A minibinder against acylphosphatase, swap by swap

The starting design is a helical minibinder of 82 residues, modelled against acylphosphatase.

Target sequence: MKQKHLQVFGTVQGVGFRYYTQRLANKYNILGTVQNVDDYVEIYAIGNDDDLEQFINAVTEGASPASHVTHYELEDTNVSEDFSDFKSI

Starting binder sequence: MDEKRVQKLLKKLDKDQQRFINFVVVEVKTYGISPERSEQILKWLEKYLPGIKDKDLIGKRFVEFLKKNGYPPEFIEPFKKV

All structures and binding effects here are computed rather than measured, and they may be mistaken.

The binder meets the target with helix 2, helix 5 and its terminal loop. Along helix 2, Arg19 rests on target Thr11, Phe23 covers target Val15, Gly16 and Ala66, and Val26 leans on target Pro65. Binder Glu27 lies against target Tyr20 and hydrogen bonds to it. From helix 5, Glu77 and Pro78 meet target Tyr19. In the terminal loop, Lys81 hydrogen bonds through its backbone to target Arg18 and also bonds to the backbone of target Ser88, while Val82 sits on target Gly14.

Each step makes one or more swaps in the template, meaning the best design so far, and is compared with it. Swaps always name binder residues.

Step 1 is Val26Ala/Val82Leu. The variant's affinity for the target is estimated to be close to that of the template. Alanine at 26 only grazes target Pro65 and Ala66, while leucine at 82 keeps the contact with target Gly14. Binder Arg19 also gains a hydrogen bond to the backbone of target Gln13. Losses and gains may cancel, and neither swap is kept.

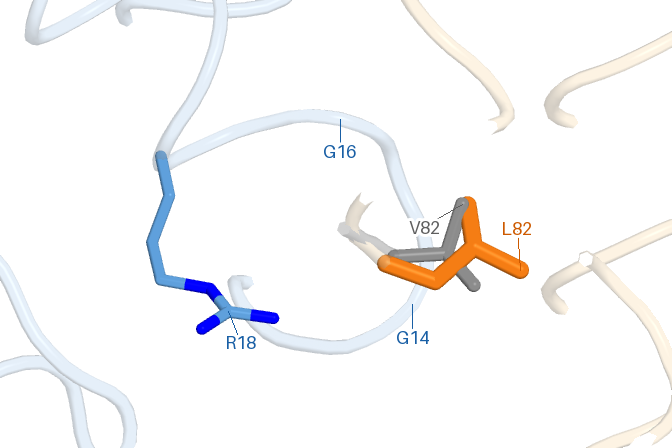
Val82Leu beside target Gly14, Gly16 and Arg18, with the old side chain in gray, the new one in orange and target residues in blue. Here and below, any dashes link polar atoms that lie close in one sampled model; the text goes by what most predictions agree on, which may be fewer bonds.

Step 2 sets Pro78Met against the template: the variant is predicted to bind more weakly. Proline lays its compact ring on target Tyr19, whereas the methionine variant cannot be placed reliably on the target. A long, flexible chain may be a poor substitute for a rigid ring against an aromatic face. Proline stays.

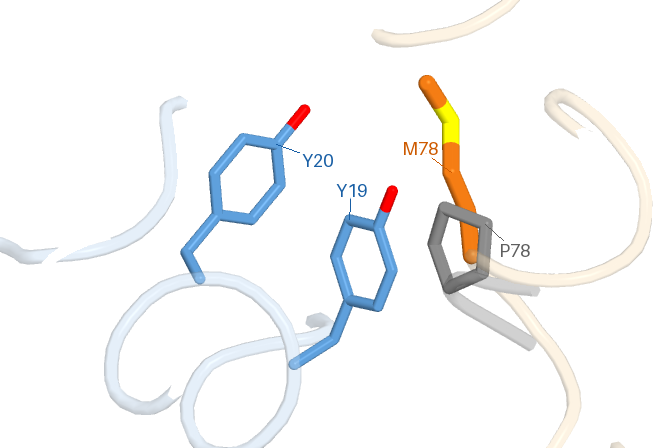
Pro78Met with target Tyr19 and Tyr20.

Step 3 is Arg19Tyr. Under this swap, the interface is expected to become weaker. Arginine lies along target Thr11, on a strand, and with tyrosine no dependable binding arrangement emerges. The stiff ring may fit badly where a flexible polar chain can adjust. The swap is dropped.

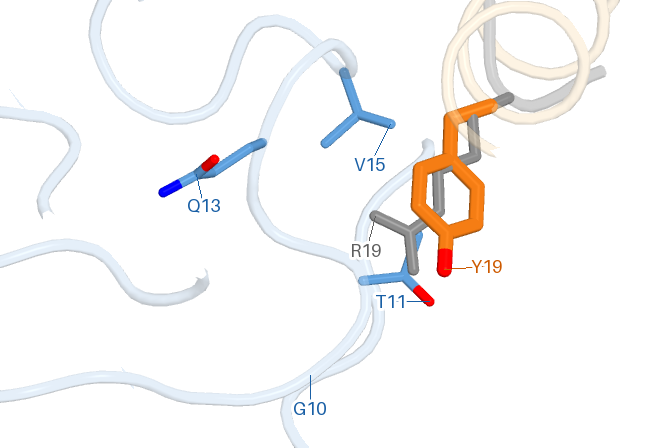
Arg19Tyr with target Gly10, Thr11, Gln13 and Val15.

Step 4 is Val82Trp, and the estimated affinity is lower than the template's. Valine fits against target Gly14, but the tryptophan variant's position is uncertain. Since leucine keeps that contact in step 1, the much larger indole may exceed the room beside this target loop. Valine remains.

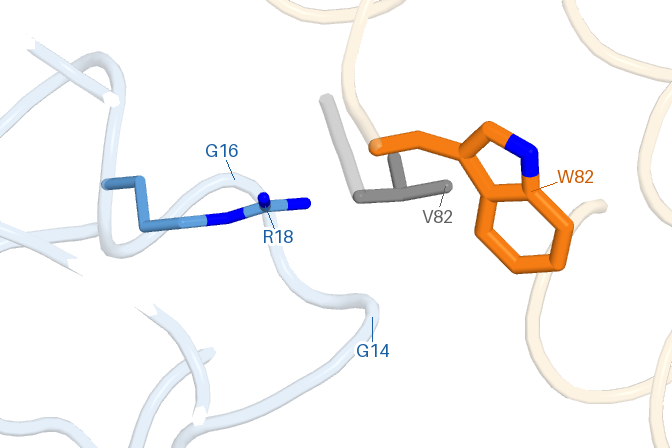
Val82Trp with target Gly14, Gly16 and Arg18.

Step 5 compares Pro78Tyr with the template: modelled binding is weaker. An aromatic ring could in principle stack on target Tyr19 in place of proline, but no trustworthy complex supports that idea. As with methionine, extra bulk may be the difficulty. The template is unchanged.

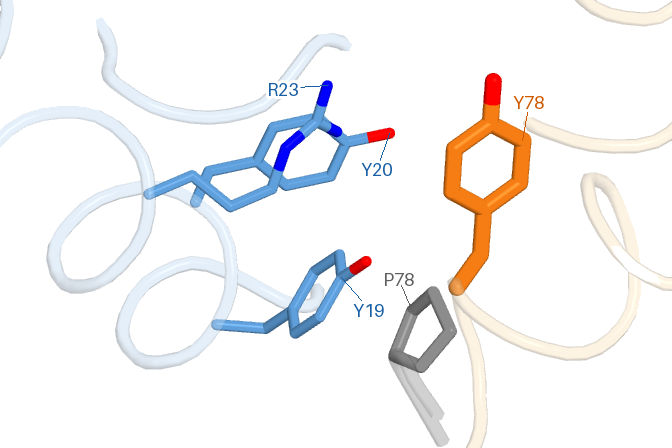
Pro78Tyr with target Tyr19, Tyr20 and Arg23.

Step 6 is Glu27Tyr/Pro78Met. Under this pair, the interface is predicted to weaken. The swaps replace the binder's partners for target Tyr20 and Tyr19, neighbours on a helix, and the new contacts cannot be assigned. Pro78Met is already unfavorable alone, so little can be concluded about tyrosine at 27. Both are set aside.

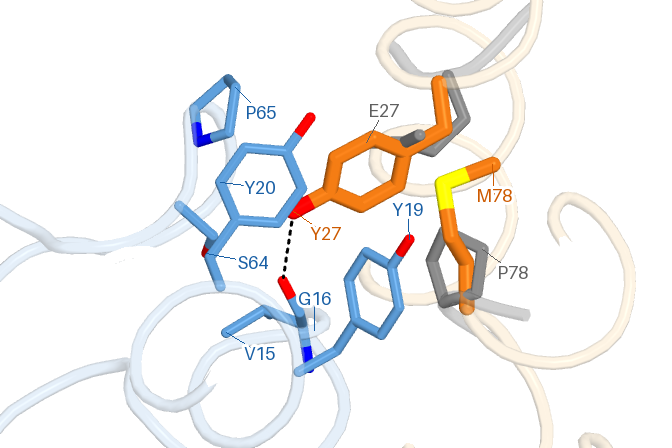
Glu27Tyr/Pro78Met with target Val15, Gly16, Tyr19, Tyr20, Ser64 and Pro65.

Step 7 is Pro78Met/Lys81Ser, whose affinity is estimated to fall below the template's. Serine is probably too short to reach the backbone of target Ser88 as lysine does, though the complex is too uncertain to show this. The methionine could account for the result on its own. Neither swap goes forward.

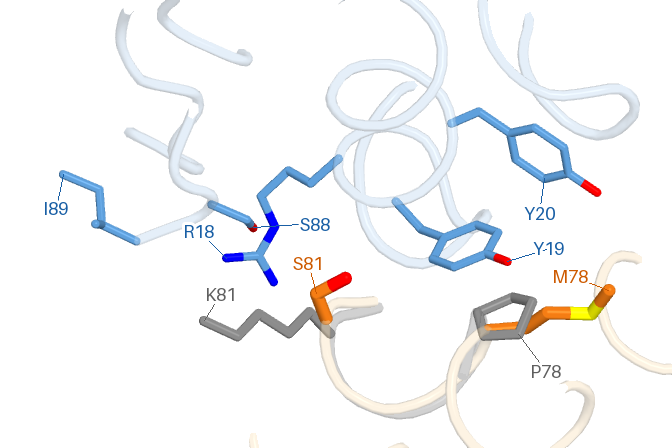
Pro78Met/Lys81Ser with target Arg18, Tyr19, Tyr20, Ser88 and Ile89.

Step 8 puts Phe23Tyr/Lys81Ile beside the template: the two are predicted to bind about equally. Tyrosine covers target Val15, Gly16 and Ala66 just as phenylalanine does. With isoleucine at 81, the hydrogen bonds to target Arg18 and Ser88 give way to packing against that arginine, which suggests these bonds are replaceable. With no clear gain, the template stands.

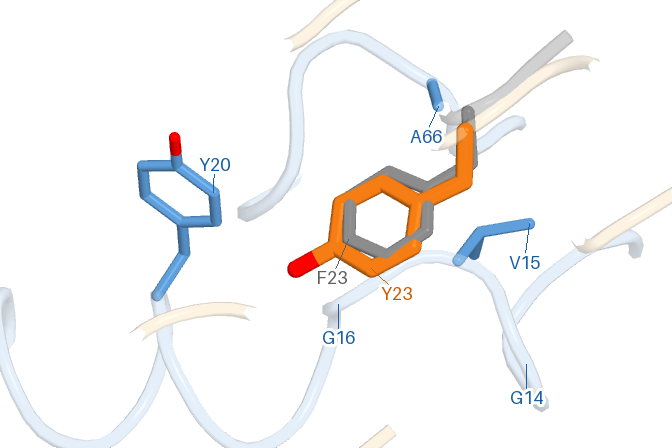
Phe23Tyr with target Gly14, Val15, Gly16, Tyr20 and Ala66.

Step 9 is Phe20Gln. The interface is expected to become neither stronger nor weaker. Binder Phe20, on helix 2, only brushes target Gly14, and glutamine makes no lasting contact at all. The position appears to lie at the margin of the interface, and the swap is not kept.

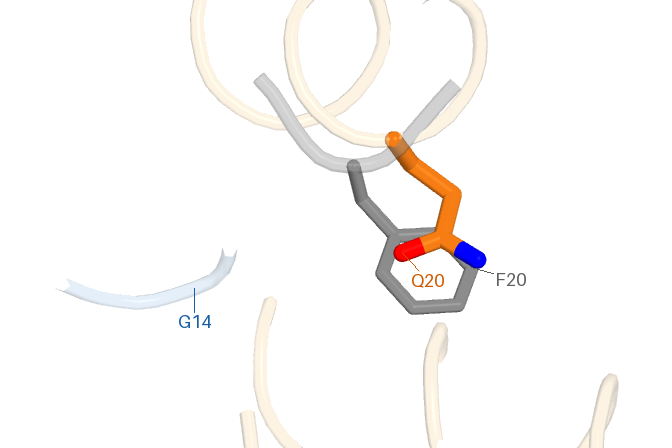
Phe20Gln with target Gly14.

Step 10 is Phe23Tyr alone. Its affinity is estimated to be lower than that of the template. The packing on target Val15, Gly16 and Ala66 can no longer be modelled with confidence. A hydroxyl may be costly to bury on this nonpolar patch, yet the same tyrosine is tolerated in step 8. Lys81Ile may compensate there, although the contacts do not show how. Phenylalanine stays.

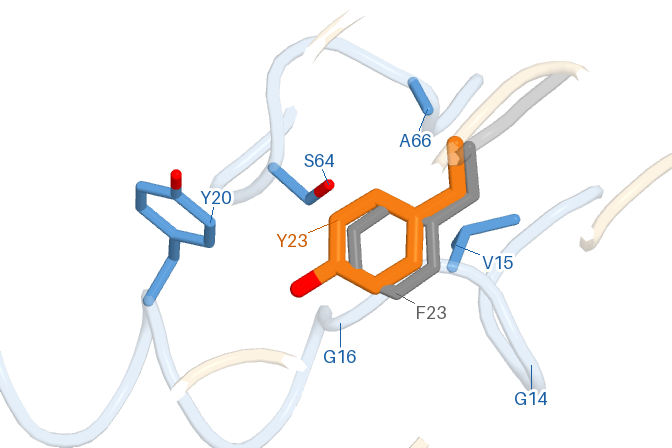
Phe23Tyr with target Gly14, Val15, Gly16, Tyr20, Ser64 and Ala66.

Step 11 sets Asp16Phe/Arg19Asn against the template: the variant is predicted to bind more tightly. Aspartate at 16, on helix 2, has no stable partner, whereas phenylalanine lies on target Gln13 and Gly14. Glycine leaves the loop backbone exposed, which plausibly suits a flat ring. Asparagine at 19 keeps the contact with target Thr11 and adds a hydrogen bond to the backbone of target Gln13. Either swap or both may supply the gain, and both enter the template.

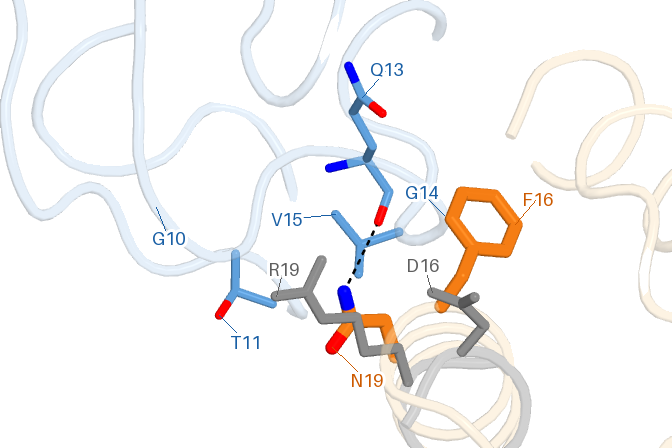
Asp16Phe/Arg19Asn with target Gly10, Thr11, Gln13, Gly14 and Val15.

Step 12 is Pro78Ile. Under this swap, the modelled interface becomes weaker. Isoleucine still meets target Tyr19, but binder Val26 loses a contact that it now makes with target Ala66. The branched side chain may shift how the binder sits, with an effect reaching helix 2. Proline is retained.

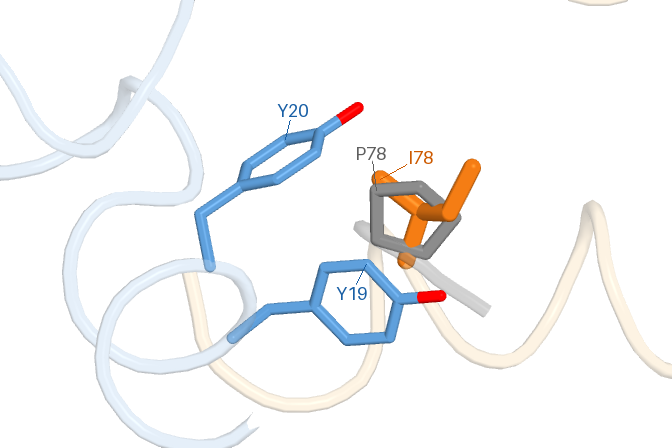
Pro78Ile with target Tyr19 and Tyr20.

Step 13 is Thr30Arg, and the estimated affinity is higher than the template's. Threonine, farther along helix 2, makes no consistent contact with the target. Arginine lies against target Pro65 and hydrogen bonds to target Tyr20, so its greater reach probably extends the interface. Arg30 joins the template.

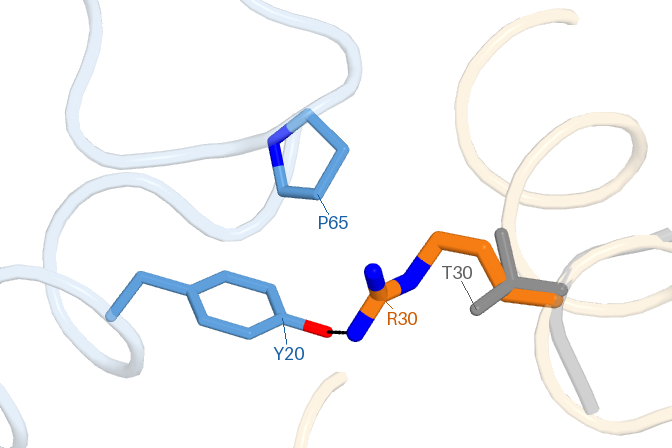
Thr30Arg with target Tyr20 and Pro65.

Step 14 compares Glu27Met with the template: computed binding is tighter. Glutamate's packing and hydrogen bond with target Tyr20 are replaced by light contact with target Tyr20 and Pro65. Binder Arg30 also loses its bond to that tyrosine, while binder Phe23 gains packing against it. Removing a charge that is costly to bury, and letting the rings meet, may outweigh the lost hydrogen bonds. Met27 is carried forward.

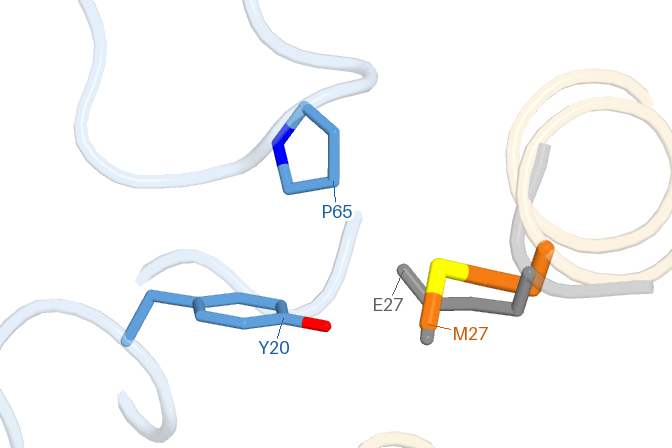
Glu27Met with target Tyr20 and Pro65.

Step 15 is Phe23Ala/Lys81Arg. The interface is predicted to become much weaker. Of the target residues under the phenylalanine, alanine reaches only Val15. Arginine at 81 still touches target Ser88, but loses the hydrogen bond and brings its positive charge near target Arg18. Binder Met27 settles on target Tyr20, while binder Asn19 loses contact with target Gly14 and binder Val82 loses a backbone bond to target Val15. Lost packing and charge repulsion may both contribute, and neither swap is kept.

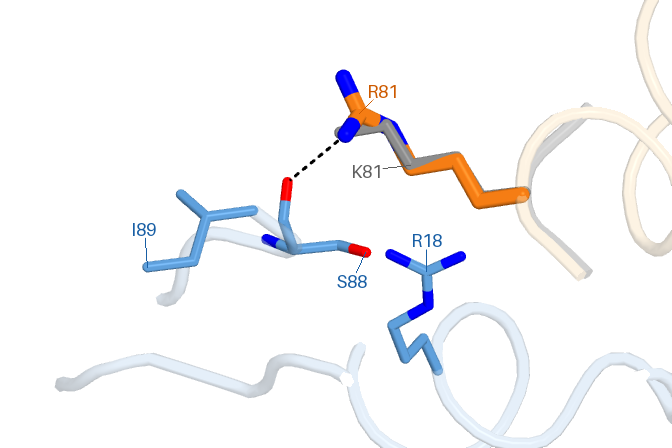
Lys81Arg with target Arg18, Ser88 and Ile89.

Step 16 is Phe23Trp/Val82Thr, with affinity estimated to be far below the template's. Tryptophan gains target Gly14 but gives up target Tyr20, and binder Val26 comes off target Ala66. Threonine at 82 keeps the template's backbone bonds to target Gly14 and Val15 and extends them to Gly16, yet loses valine's packing. An oversized ring or a more polar terminus could be responsible. The template stands.

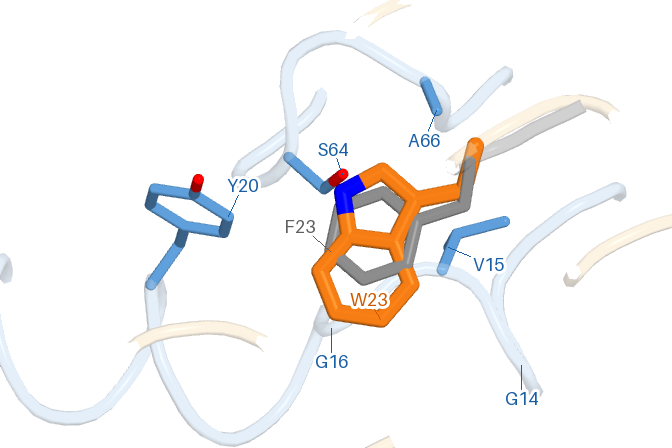
Phe23Trp with target Gly14, Val15, Gly16, Tyr20, Ser64 and Ala66.

Step 17 sets Phe16Glu against the template: the variant is predicted to bind far more weakly. Glutamate abandons the ring's place on target Gln13 and Gly14. Binder Asn19 loses its hold on those same residues, and binder Phe23 parts from target Tyr20. A new hydrogen bond from binder Lys55 to target Gln13 does not make up the difference. The ring at 16 seems to help seat helix 2, and it stays.

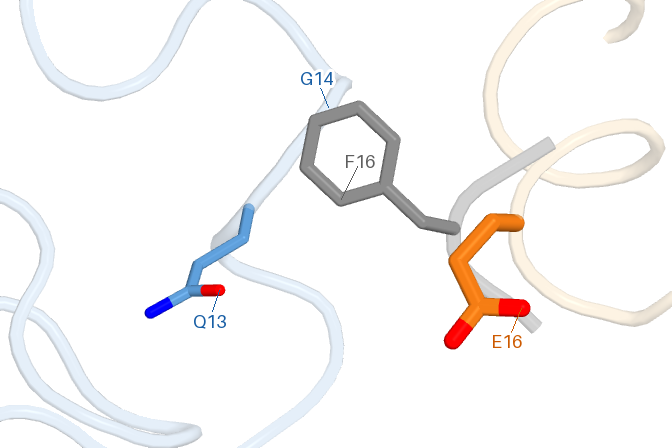
Phe16Glu with target Gln13 and Gly14.

Step 18 is Val26Ala. Under this swap, the interface is expected to weaken. Valine fills space against target Pro65 and Ala66, while alanine only skims the latter, so lost nonpolar packing is the likely cost. The neutral result in step 1 comes with Val82Leu and an earlier template, either of which could mask that cost. Valine is retained.

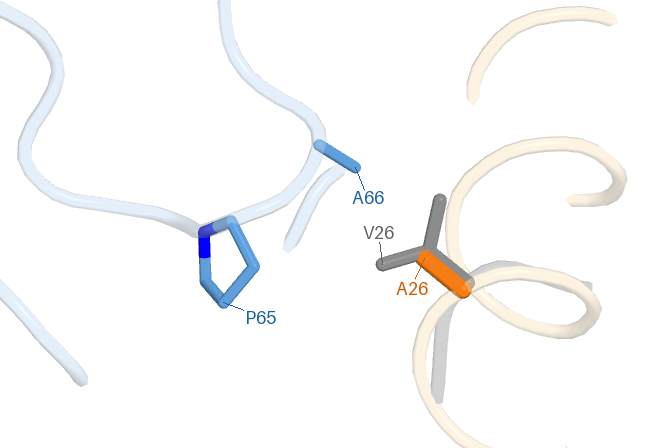
Val26Ala with target Pro65 and Ala66.

Step 19 is Phe23Ile, and its affinity is estimated to be much lower than the template's. Phenylalanine spans target Val15, Gly16, Tyr20 and Ala66, whereas the isoleucine variant finds no convincing placement. Hydrophobicity alone appears insufficient here, and the ring's flat shape and reach probably matter. The swap is dropped.

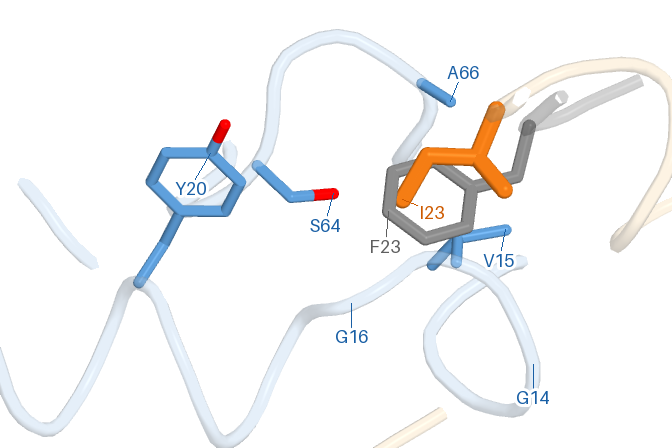
Phe23Ile with target Gly14, Val15, Gly16, Tyr20, Ser64 and Ala66.

The best design of the series is the template from step 14, carrying Asp16Phe/Arg19Asn/Glu27Met/Thr30Arg. It is predicted to bind far better than the starting design, and its interface is modelled with confidence.

Final binder sequence: MDEKRVQKLLKKLDKFQQNFINFVVVMVKRYGISPERSEQILKWLEKYLPGIKDKDLIGKRFVEFLKKNGYPPEFIEPFKKV

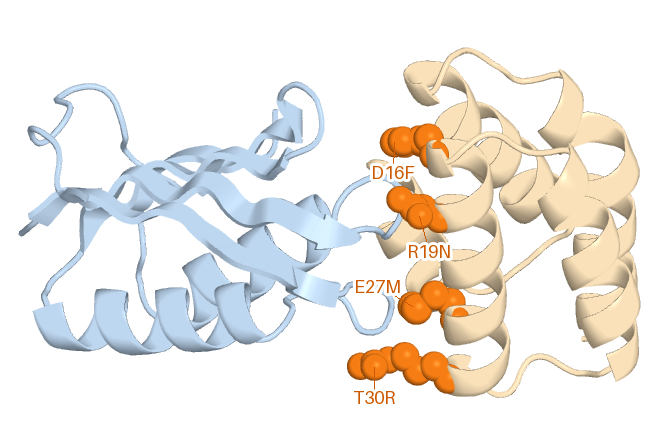
The whole final complex, with the target in pale blue, the binder in pale orange and the side chains that differ from the start as orange spheres.

The predictions favor a largely nonpolar face on helix 2, laid across the target's Gln13 to Gly16 loop and its Pro65 and Ala66. At the centre, binder position 23 does best with phenylalanine. Position 16 also favors phenylalanine over an acidic residue, accompanied by asparagine at 19 bonding to the backbone of target Gln13, although the asparagine's separate contribution is untested. Farther along the binder helix, the preferences are valine at 26, methionine over glutamate at 27 beside target Tyr20, and arginine at 30 to reach target Pro65.

Near the binder's C-terminus, the predictions favor proline at 78 against target Tyr19 and Tyr20, next to binder Glu77, which is never varied. Binder Lys81 reaches target Ser88, though isoleucine is tolerated in one pairing. Position 82 suits a modest aliphatic side chain on target Gly14, with its backbone bonding to that loop.

The predictions disfavor larger replacements for the binder's Pro78, tyrosine at 19, tryptophan at 82, glutamate at 16 and, as a lone swap, alanine at 26. At 23, isoleucine and tyrosine each lower predicted affinity on their own. Alanine or tryptophan there, arginine at 81 and threonine at 82 are suspect, but are seen only in pairs. Overall, modelled binding to this target appears to depend more on well-fitted packing than on keeping every hydrogen bond.